Nanobody substitutions against peptide methionine sulfoxide reductase MsrB

The target is peptide methionine sulfoxide reductase MsrB from the Bacteroidota/Chlorobiota group.

Target sequence: MKEKKNQPHHLATGSEKVEKPDDEWKKLLPPELYHVAREKGTERPFTSQYNKHYEIGRYLCAACGNPLFQSDAKFDSSCGWPSFFKPITEEALVYSKDNSFGMQRIEVTCGRCHAHLGHVFEDGPPPSGLRYCINGVVLDFEKAQNTAEE

Starting nanobody, numbered sequentially: DVQLVESGGGLVQPGGSLRLSCAASGFTFSDNYMGWFRQAPGKEREFIGAIGKSVIIKFYAVSVKGRFTISRDNSKNTLYLQMNSLRPEDTAVYYCAAGGGTVSDEEEDFDYWGQGTLVTVSS

The predicted pose of the binder on its target:
């Protein structure tokens, strides 16, 4: 059973930025989430609950609740992490070059709180041609409200 | 005979806006990522922003994030830079650049360069 334990900041209807120093985030986030989101750690491949997760809804930033991806952008890939071909909105994600350990990759961070999410590659499926490989630990799933499950 | 031709530069007051254009020819525009760089007098050329082939991937130098917006129109083979809230330190020659492969912010990864357009921000 999962509640809002991983969201130290309420999801707002606006797109207000969340700016906190990392030592505050360390107090607010569970250690595994902090390690990935703030220390740019990577969860082990093929371990995320979201790798084979196809329920209808939205994937939110686990640190701040910012909507990041819709379920209709999720697809199977060989990367070993949850994969998406586009963000939910243009403002949901921020991109930067990542040259760590001799690799040239494009880092993807949360547009609201700057949490490290994963990387994007230009070898994805149509129409975008993009493959976002996202650590499952930085995602929280919000089921679509239209389901008659409440 | 690859050409990148920048335009839209000029004199503007602090707080003002300009839109730069870069017209491309001689190569397959949609197969290349595009970028903007600038060089102030006596300074090294600095990265401003880049946009991927898909137009979804965009990233910016910290000095311009939130004020500048990069975009492209593949049907017109044109790259754009919308510059808002301009400051005197934005005064520079602005260069359009194109590269293949993975989108980059490194000057050495861009294969083609324009001649530049001057932007002067002065009261």
């Amino acid at each position: 059973m999962k509640e809002k334990k991983n969201q130290p900041h309420h999801l707002a209807t606006g797109s207000e930025k969340v700016e906190k120093p990392d030592d505050e985030w360390k107090k607010l986030l569970p250690p595994e989430l902090y390690h990935v989101a703030r220390e740019k750690g990577t969860e082990r491949p093929f371990t995320s609950q979201y790798n084979k997760h196809y329920e209808i809804g939205r994937y939110l930033c686990a640190a701040c609740g910012n909507p990041l991806f819709q379920s209709d952008a999720k697809f199977d890939s060989s990367c070993g992490w949850p994969s998406f071909f586009k963000p939910i909105t243009e403002e949901a994600l921020v991109y930067s070059k990542d040259n760590s350990f001799g690799m040239q990759r494009i880092e993807v961070t949360c547009g609201r709180c700057h949490a490290h999410l994963g990387h994007v590659f230009e070898d994805g499926p149509p129409p975008s041609g993009l493959r976002y490989c996202i650590n499952g630990v930085v995602l929280d799933f919000e089921k679509a409200q239209n389901t008659a499950e409440e | 005979d690859v050409q990148l031709v920048e335009s839209g530069g000029g004199l503007v007051q602090p707080g003002g806006s300009l839109r730069l254009s870069c017209a491309a020819s001689g190569f397959t525009f949609s197969d290349n990522y595009m970028g903007w760089f600038r060089q102030a007098p006596g300074k090294e050329r600095e990265f401003i922003g880049a946009i991927g082939k898909s137009v979804i991937i965009k990233f910016y130098a910290v000095s311009v994030k939130g004020r500048f917006t990069i975009s492209r129109d593949n049907s017109k083979n044109t790259l754009y830079l919308q510059m808002n809230s301009l400051r005197p330190e934005d005064t520079a020659v602005y260069y359009c650049a194109a590269g293949g492969g993975t989108v980059s912010d490194e000057e050495e990864d861009f294969d083609y360069w324009g001649q530049g357009t001057l932007v002067t921000v002065s009261s």

All structures and binding effects described here are computed predictions, not experimental findings.

1. Changing the binder's Ile56 to Arg, in CDR2, leaves predicted binding about the same. Arginine keeps isoleucine's contacts with target Pro87 and Leu130 and adds a salt bridge to target Glu90. However, binder Lys58 loses its own bridge to Glu90, so one charge pair may simply replace another. The starting design remains the parent.

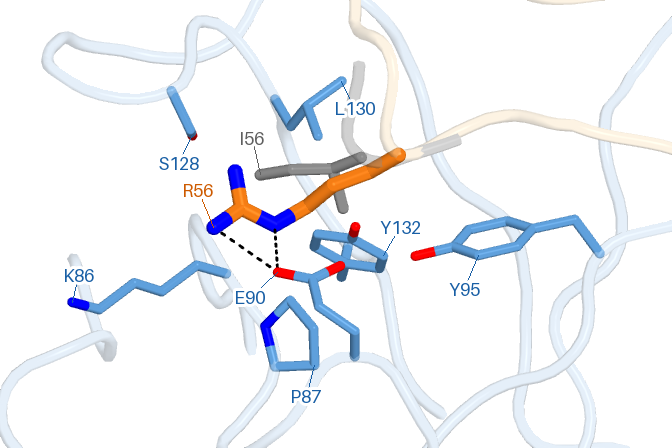
Ile56 to Arg near target Pro87, Glu90 and Leu130, with the old side chain gray, the new one orange and target residues blue. Each close-up shows one of several predicted models, with close polar atoms joined by dashes; the text counts only contacts that most of the models share.

2. Lys53 to Ser, Ile56 to Phe and Ile57 to Glu, all in CDR2, make predicted binding weaker. The variant cannot be placed reliably on the target. In the parent, Ile57 rests against target Tyr95, Val120, Leu130 and Glu122. A carboxylate probably suits neither the hydrophobic patch nor its acidic neighbor, though the other substitutions may share the blame.

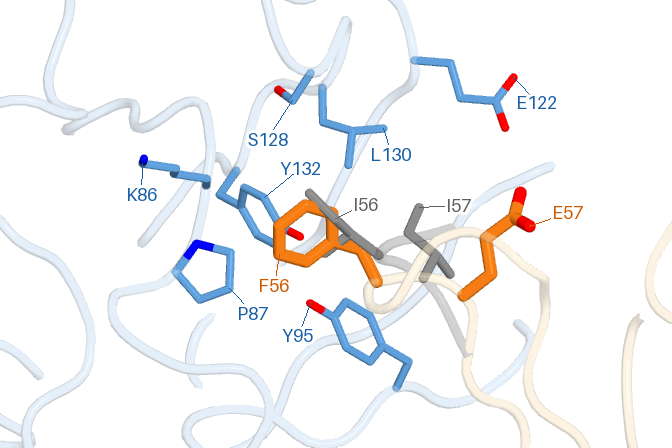
Ile56 to Phe and Ile57 to Glu, with target Pro87, Tyr95, Glu122 and Leu130.

3. With Ile57 to Gly and Lys58 to Arg in CDR2, plus Val103 to His in CDR3, predicted affinity falls. No dependable binding geometry emerges. Glycine removes the side chain that covers target Tyr95, Val120 and Leu130, while histidine puts a larger, more polar group where valine meets target Ile106. Either could cost packing, even though arginine preserves the charge at 58.

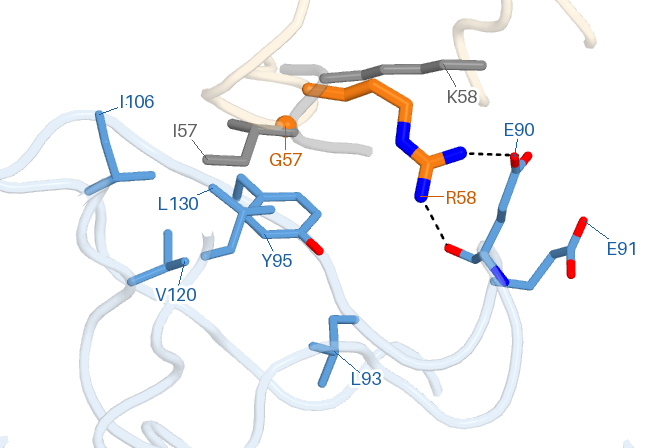
Ile57 to Gly and Lys58 to Arg, with target Glu90, Tyr95, Val120 and Leu130.

4. Ile57 to Tyr, Lys58 to Val and Phe59 to Tyr give a predicted loss, and the binder's placement is uncertain. Valine cannot reproduce lysine's salt bridge to target Glu90. The two tyrosines may also fit poorly where the parent's Ile57 and Phe59 both lie against target Tyr95.

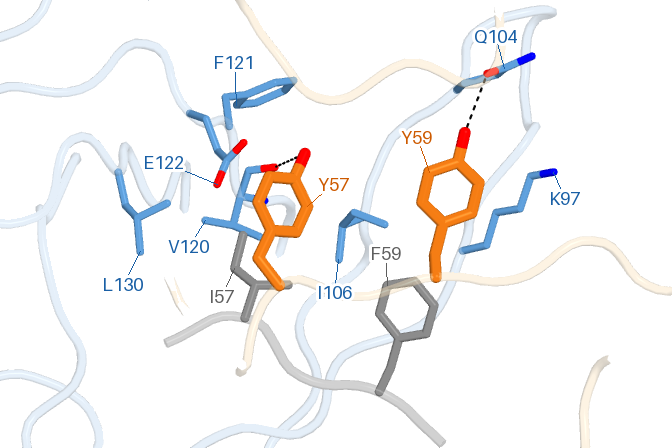
Ile57 to Tyr and Phe59 to Tyr, with target Lys97, Ile106, Val120 and Glu122.

5. Combining Ser54 to Thr and Phe59 to Pro in CDR2 with Asp109 to Pro in CDR3 weakens predicted binding. Without a trustworthy complex, the parent is the only guide. There, Phe59 covers target Tyr95, Ser96 and Ile106, and binder Asp109 pairs with target Lys97. The prolines remove both the ring and the charge, and could distort the backbone.

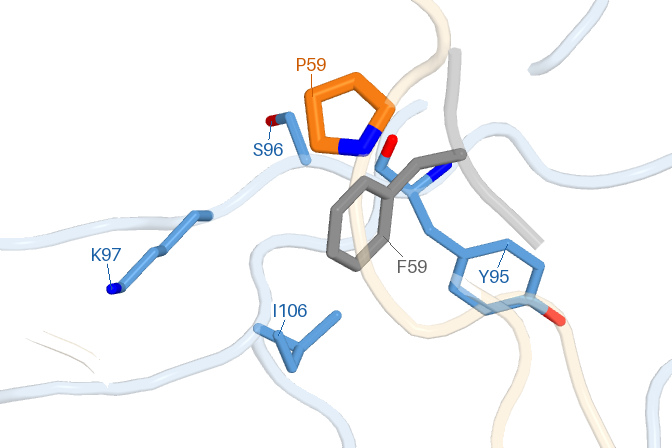
Phe59 to Pro, laid onto the parent's pose beside target Tyr95, Ser96, Lys97 and Ile106.

6. Lys53 to Arg, Ile57 to Val and Val103 to Pro give a predicted gain. Lysine only grazes target Glu122, whereas arginine lies against it, forms a salt bridge and adds hydrogen bonds involving the backbone. Binder Ser54 also gains a backbone hydrogen bond to Glu122. The new valine retains target Tyr95, Val120 and Leu130, and proline retains target Ile106. The closer engagement of Glu122 is a plausible explanation, but no substitution is tested alone. This variant becomes the parent.

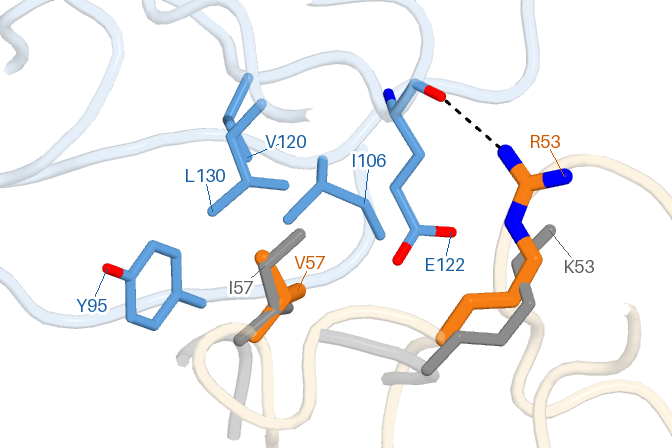
Ile57 to Val and Lys53 to Arg, with target Tyr95, Val120, Glu122 and Leu130.

7. With Ser54 to Ala in CDR2, plus Thr102 to Ile and Glu106 to Asp in CDR3, predicted affinity rises. Threonine touches target Gln104 and Ile106, and the larger isoleucine also reaches target Lys97 and Arg105. That added packing may outweigh the hydrogen bonds to target Glu122 lost at binder positions 53 and 54. Binder Asp106 makes no lasting contact. All three substitutions carry forward.

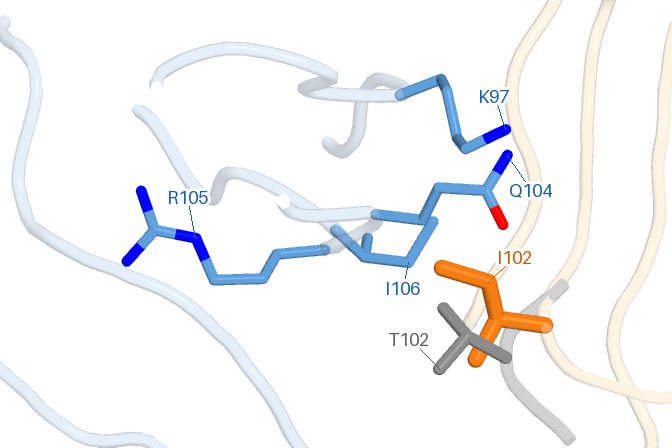
Thr102 to Ile, with target Lys97, Gln104, Arg105 and Ile106.

8. Gly101 to Ser, Ile102 to Ala and Asp109 to Arg, all in CDR3, make predicted binding much weaker. No reliable pose results. Alanine probably gives up much of isoleucine's packing, and arginine puts a positive charge where aspartate pairs with the positive target Lys97.

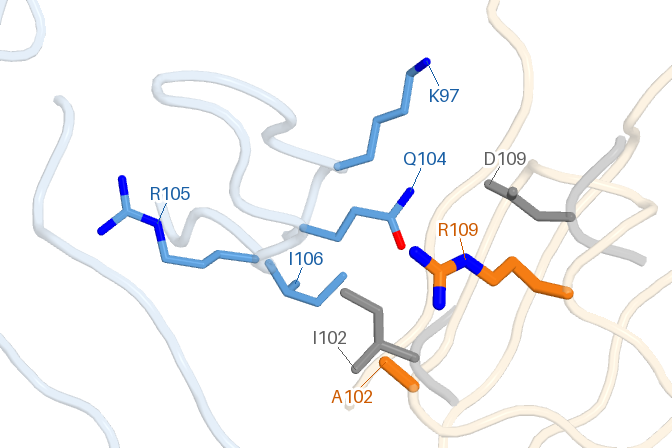
Ile102 to Ala and Asp109 to Arg, with target Lys97, Gln104, Arg105 and Ile106.

9. Phe59 to Tyr, Ile102 to Asn and Ser104 to Tyr lower predicted affinity. Binder Tyr104 trades serine's hydrogen bond to target Lys97 for hydrogen bonds to the backbone of target Gln104 and Arg105, and the ring at 59 stays on target Tyr95. Asparagine, however, holds none of isoleucine's contacts, and binder Pro103 leaves target Ile106. The new polar contacts apparently do not repay the lost nonpolar packing.

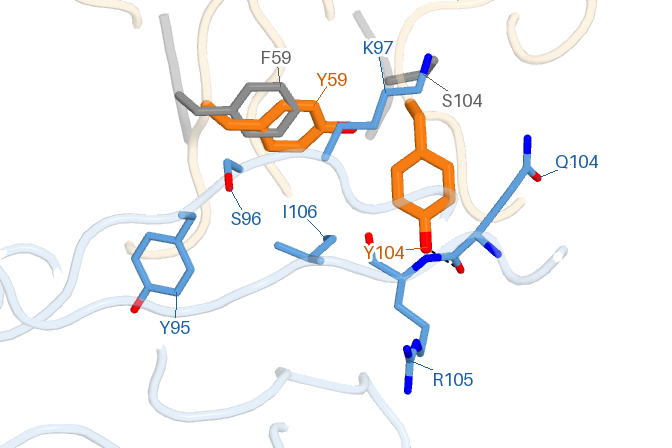
Phe59 to Tyr and Ser104 to Tyr, with target Tyr95, Lys97, Gln104 and Arg105.

10. Val55 to Asp, in CDR2, makes predicted binding stronger. Neither side chain contacts the target consistently, so direct contacts do not explain the result. Nearby, binder Arg53 recovers a backbone hydrogen bond to target Glu122, and binder Ile56 shifts from target Pro87 and Glu90 to Leu130, suggesting that the loop settles differently. Asp55 joins the parent.

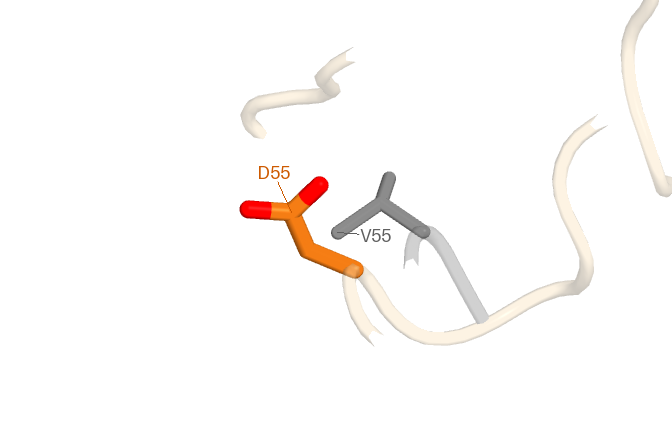
Val55 to Asp, with no target residue close enough to draw.

11. Arg53 to Gly, Lys58 to Phe and Phe59 to Tyr produce a large predicted loss. The variant has no well-defined placement. It removes the side chains behind both CDR2 salt bridges, to target Glu122 and Glu90, which likely matters more than the added hydroxyl at 59.

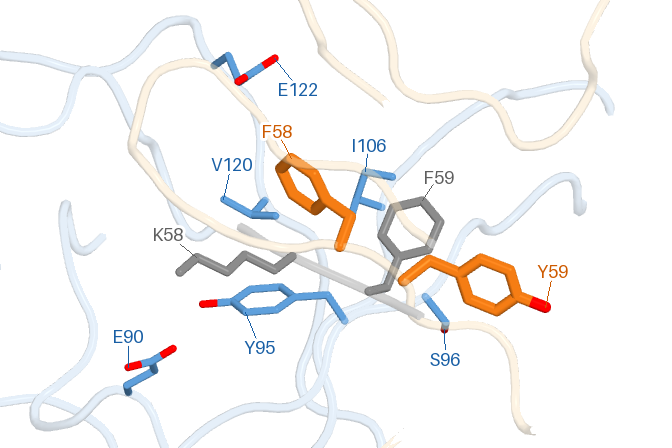
Lys58 to Phe and Phe59 to Tyr, laid onto the parent's pose beside target Glu90, Tyr95 and Ile106.

12. After Asn32 to Tyr, in CDR1, predicted affinity is essentially unchanged. Neither residue has a steady partner on the target, so the ring seems to have nothing to add. The parent keeps Asn32.

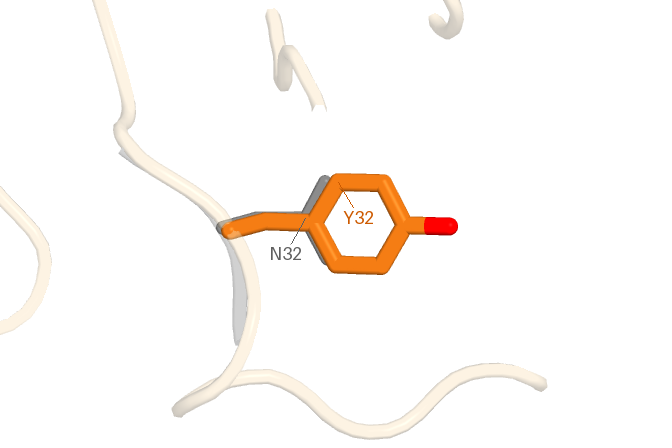
Asn32 to Tyr, with no target residue close enough to draw.

13. With Gly52 to Arg, Arg53 to Asn and Ile102 to Glu, predicted affinity falls sharply. The complex cannot be modelled with confidence. Asparagine cannot keep the salt bridge to target Glu122, and an arginine one position earlier may lack the room or direction to replace it. Glutamate also puts a charge where isoleucine supplies packing against target Gln104 and Arg105.

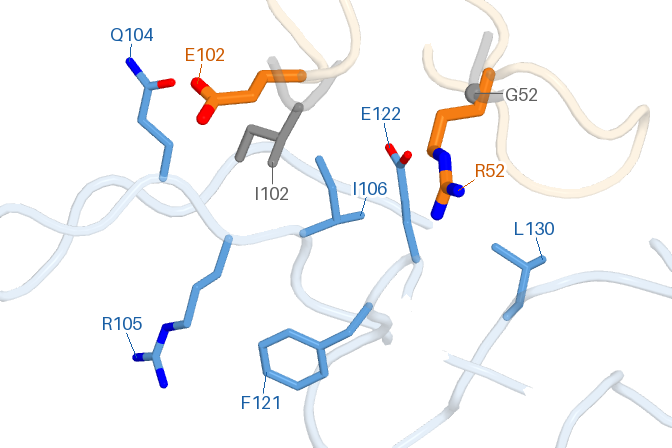
Gly52 to Arg and Ile102 to Glu, with target Gln104, Arg105, Ile106 and Glu122.

14. Ser104 to Asp, Asp105 to Trp and Asp106 to Trp, in CDR3, leave predicted binding far weaker. Both tryptophans lean on target Lys97, but the hydrogen bond and salt bridge it receives from binder Ser104 and Asp105 disappear. Binder Arg53 also loses part of its hold on target Glu122. Bulky rings appear to be a poor exchange for polar partners here.

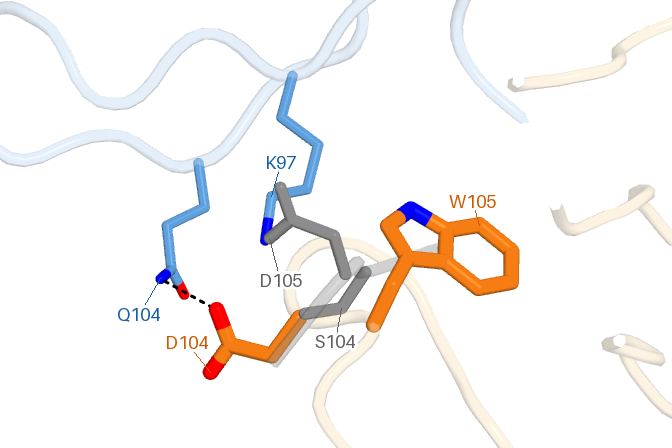
Ser104 to Asp and Asp105 to Trp, with target Lys97 and Gln104.

15. Ile56 to Trp, Val57 to Ile and Ile102 to Met bring a large predicted loss. Tryptophan spreads from target Leu130 to Pro87, Glu90, Tyr95 and Ser128, and hydrogen bonds to target Tyr132. Yet binder Lys58 loses its bridge to Glu90, binder Asp55 comes close to that like charge, and binder Arg53 loosens from target Glu122. Position 57 keeps its partners, while methionine leaves target Gln104 and Arg105 for Ile106 and Glu122. The broader contact seems to come at the expense of charge pairing.

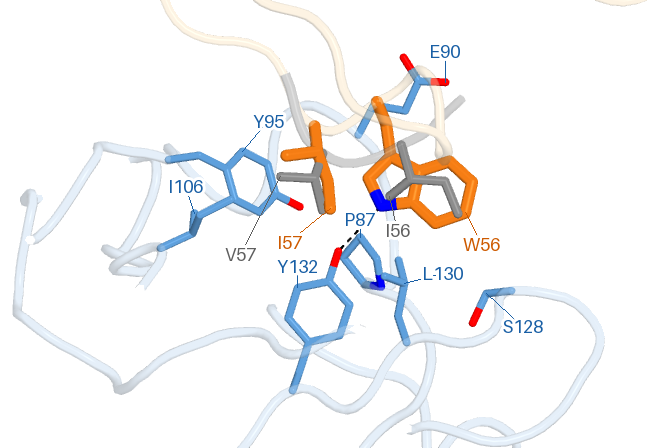
Ile56 to Trp and Val57 to Ile, with target Pro87, Glu90, Tyr95, Leu130 and Tyr132.

16. Combining Asn32 to Tyr with Gly100 to Ser and Ile102 to Val strengthens predicted binding. Valine sits against target Gln104 and Ile106 instead of Gln104 and Arg105. Binder Pro103 now meets target Glu122, while binder Asp109 loses its bridge to target Lys97. Neither Tyr32 nor Ser100 steadily touches the target. Since Tyr32 alone is neutral in variant 12, the CDR3 pair more likely accounts for the gain, perhaps by reseating the loop. All three are kept.

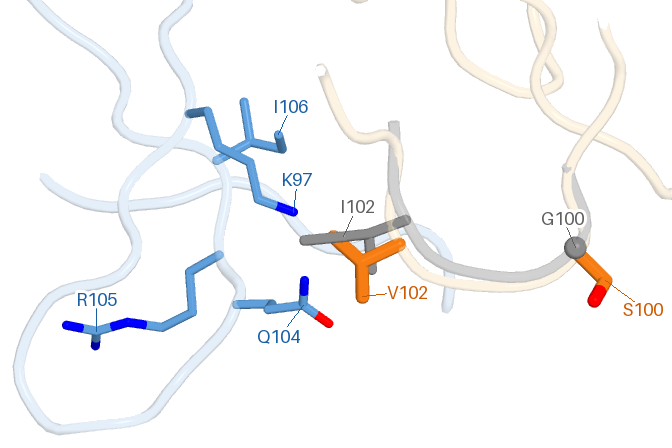
Ile102 to Val and Gly100 to Ser, with target Lys97, Gln104, Arg105 and Ile106.

17. With Val57 to Ala, Lys58 to Glu and Phe59 to Asp, predicted affinity falls steeply, and no convincing pose remains. Alanine offers less surface to target Tyr95, Val120 and Leu130, glutamate would be expected to repel target Glu90, and aspartate removes the ring that covers target Tyr95, Lys97 and Ile106. The parent stands.

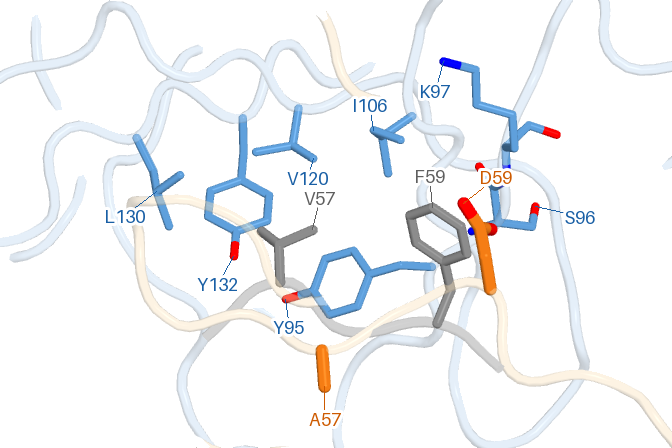
Phe59 to Asp and Val57 to Ala, laid onto the parent's pose beside target Tyr95, Ile106, Val120 and Leu130.

The best design is variant 16, with a confidently modelled interface and much stronger predicted binding than the start. It carries Tyr32, Arg53, Ala54, Asp55, Val57, Ser100, Val102, Pro103 and Asp106.

Final sequence: DVQLVESGGGLVQPGGSLRLSCAASGFTFSDYYMGWFRQAPGKEREFIGAIGRADIVKFYAVSVKGRFTISRDNSKNTLYLQMNSLRPEDTAVYYCAAGSGVPSDDEEDFDYWGQGTLVTVSS

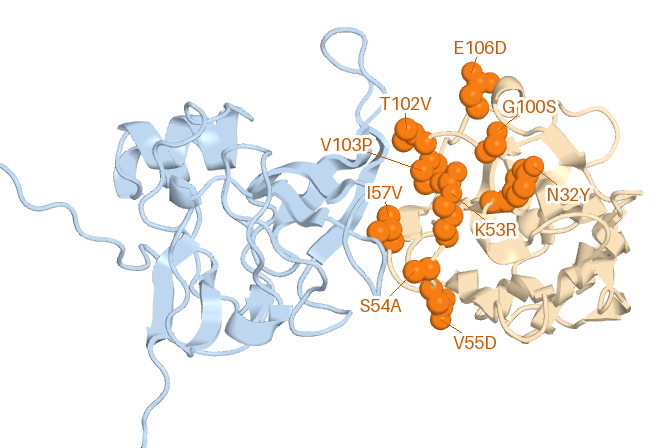
The final complex, with the target pale blue, the binder pale orange and side chains that differ from the start as orange spheres.

Against this target, the predictions favor a CDR2 that combines hydrophobic packing with two positive charges. Binder Ile56 and Val57 cover the target patch of Tyr95, Val120 and Leu130, and binder Phe59 lays its ring against target Tyr95, Lys97 and Ile106. Binder Arg53 and Lys58 pair with target Glu122 and Glu90, respectively. Aspartate is favored over valine at binder position 55 despite making no steady contact.

In CDR3, they favor a branched nonpolar residue, valine or isoleucine, at 102 against target Gln104 and its neighbors. The best design also has Pro103 against target Glu122, small polar or acidic residues at binder positions 104 to 106, and Asp109 hydrogen bonded to target Gln104.

The predictions disfavor variants that remove the positive charge at 53 or 58, put tiny or acidic residues at 57 or 102, drop the ring at 59, or add tryptophan at 56, 105 or 106. All of these come from combined substitutions, so each single-position preference remains an inference.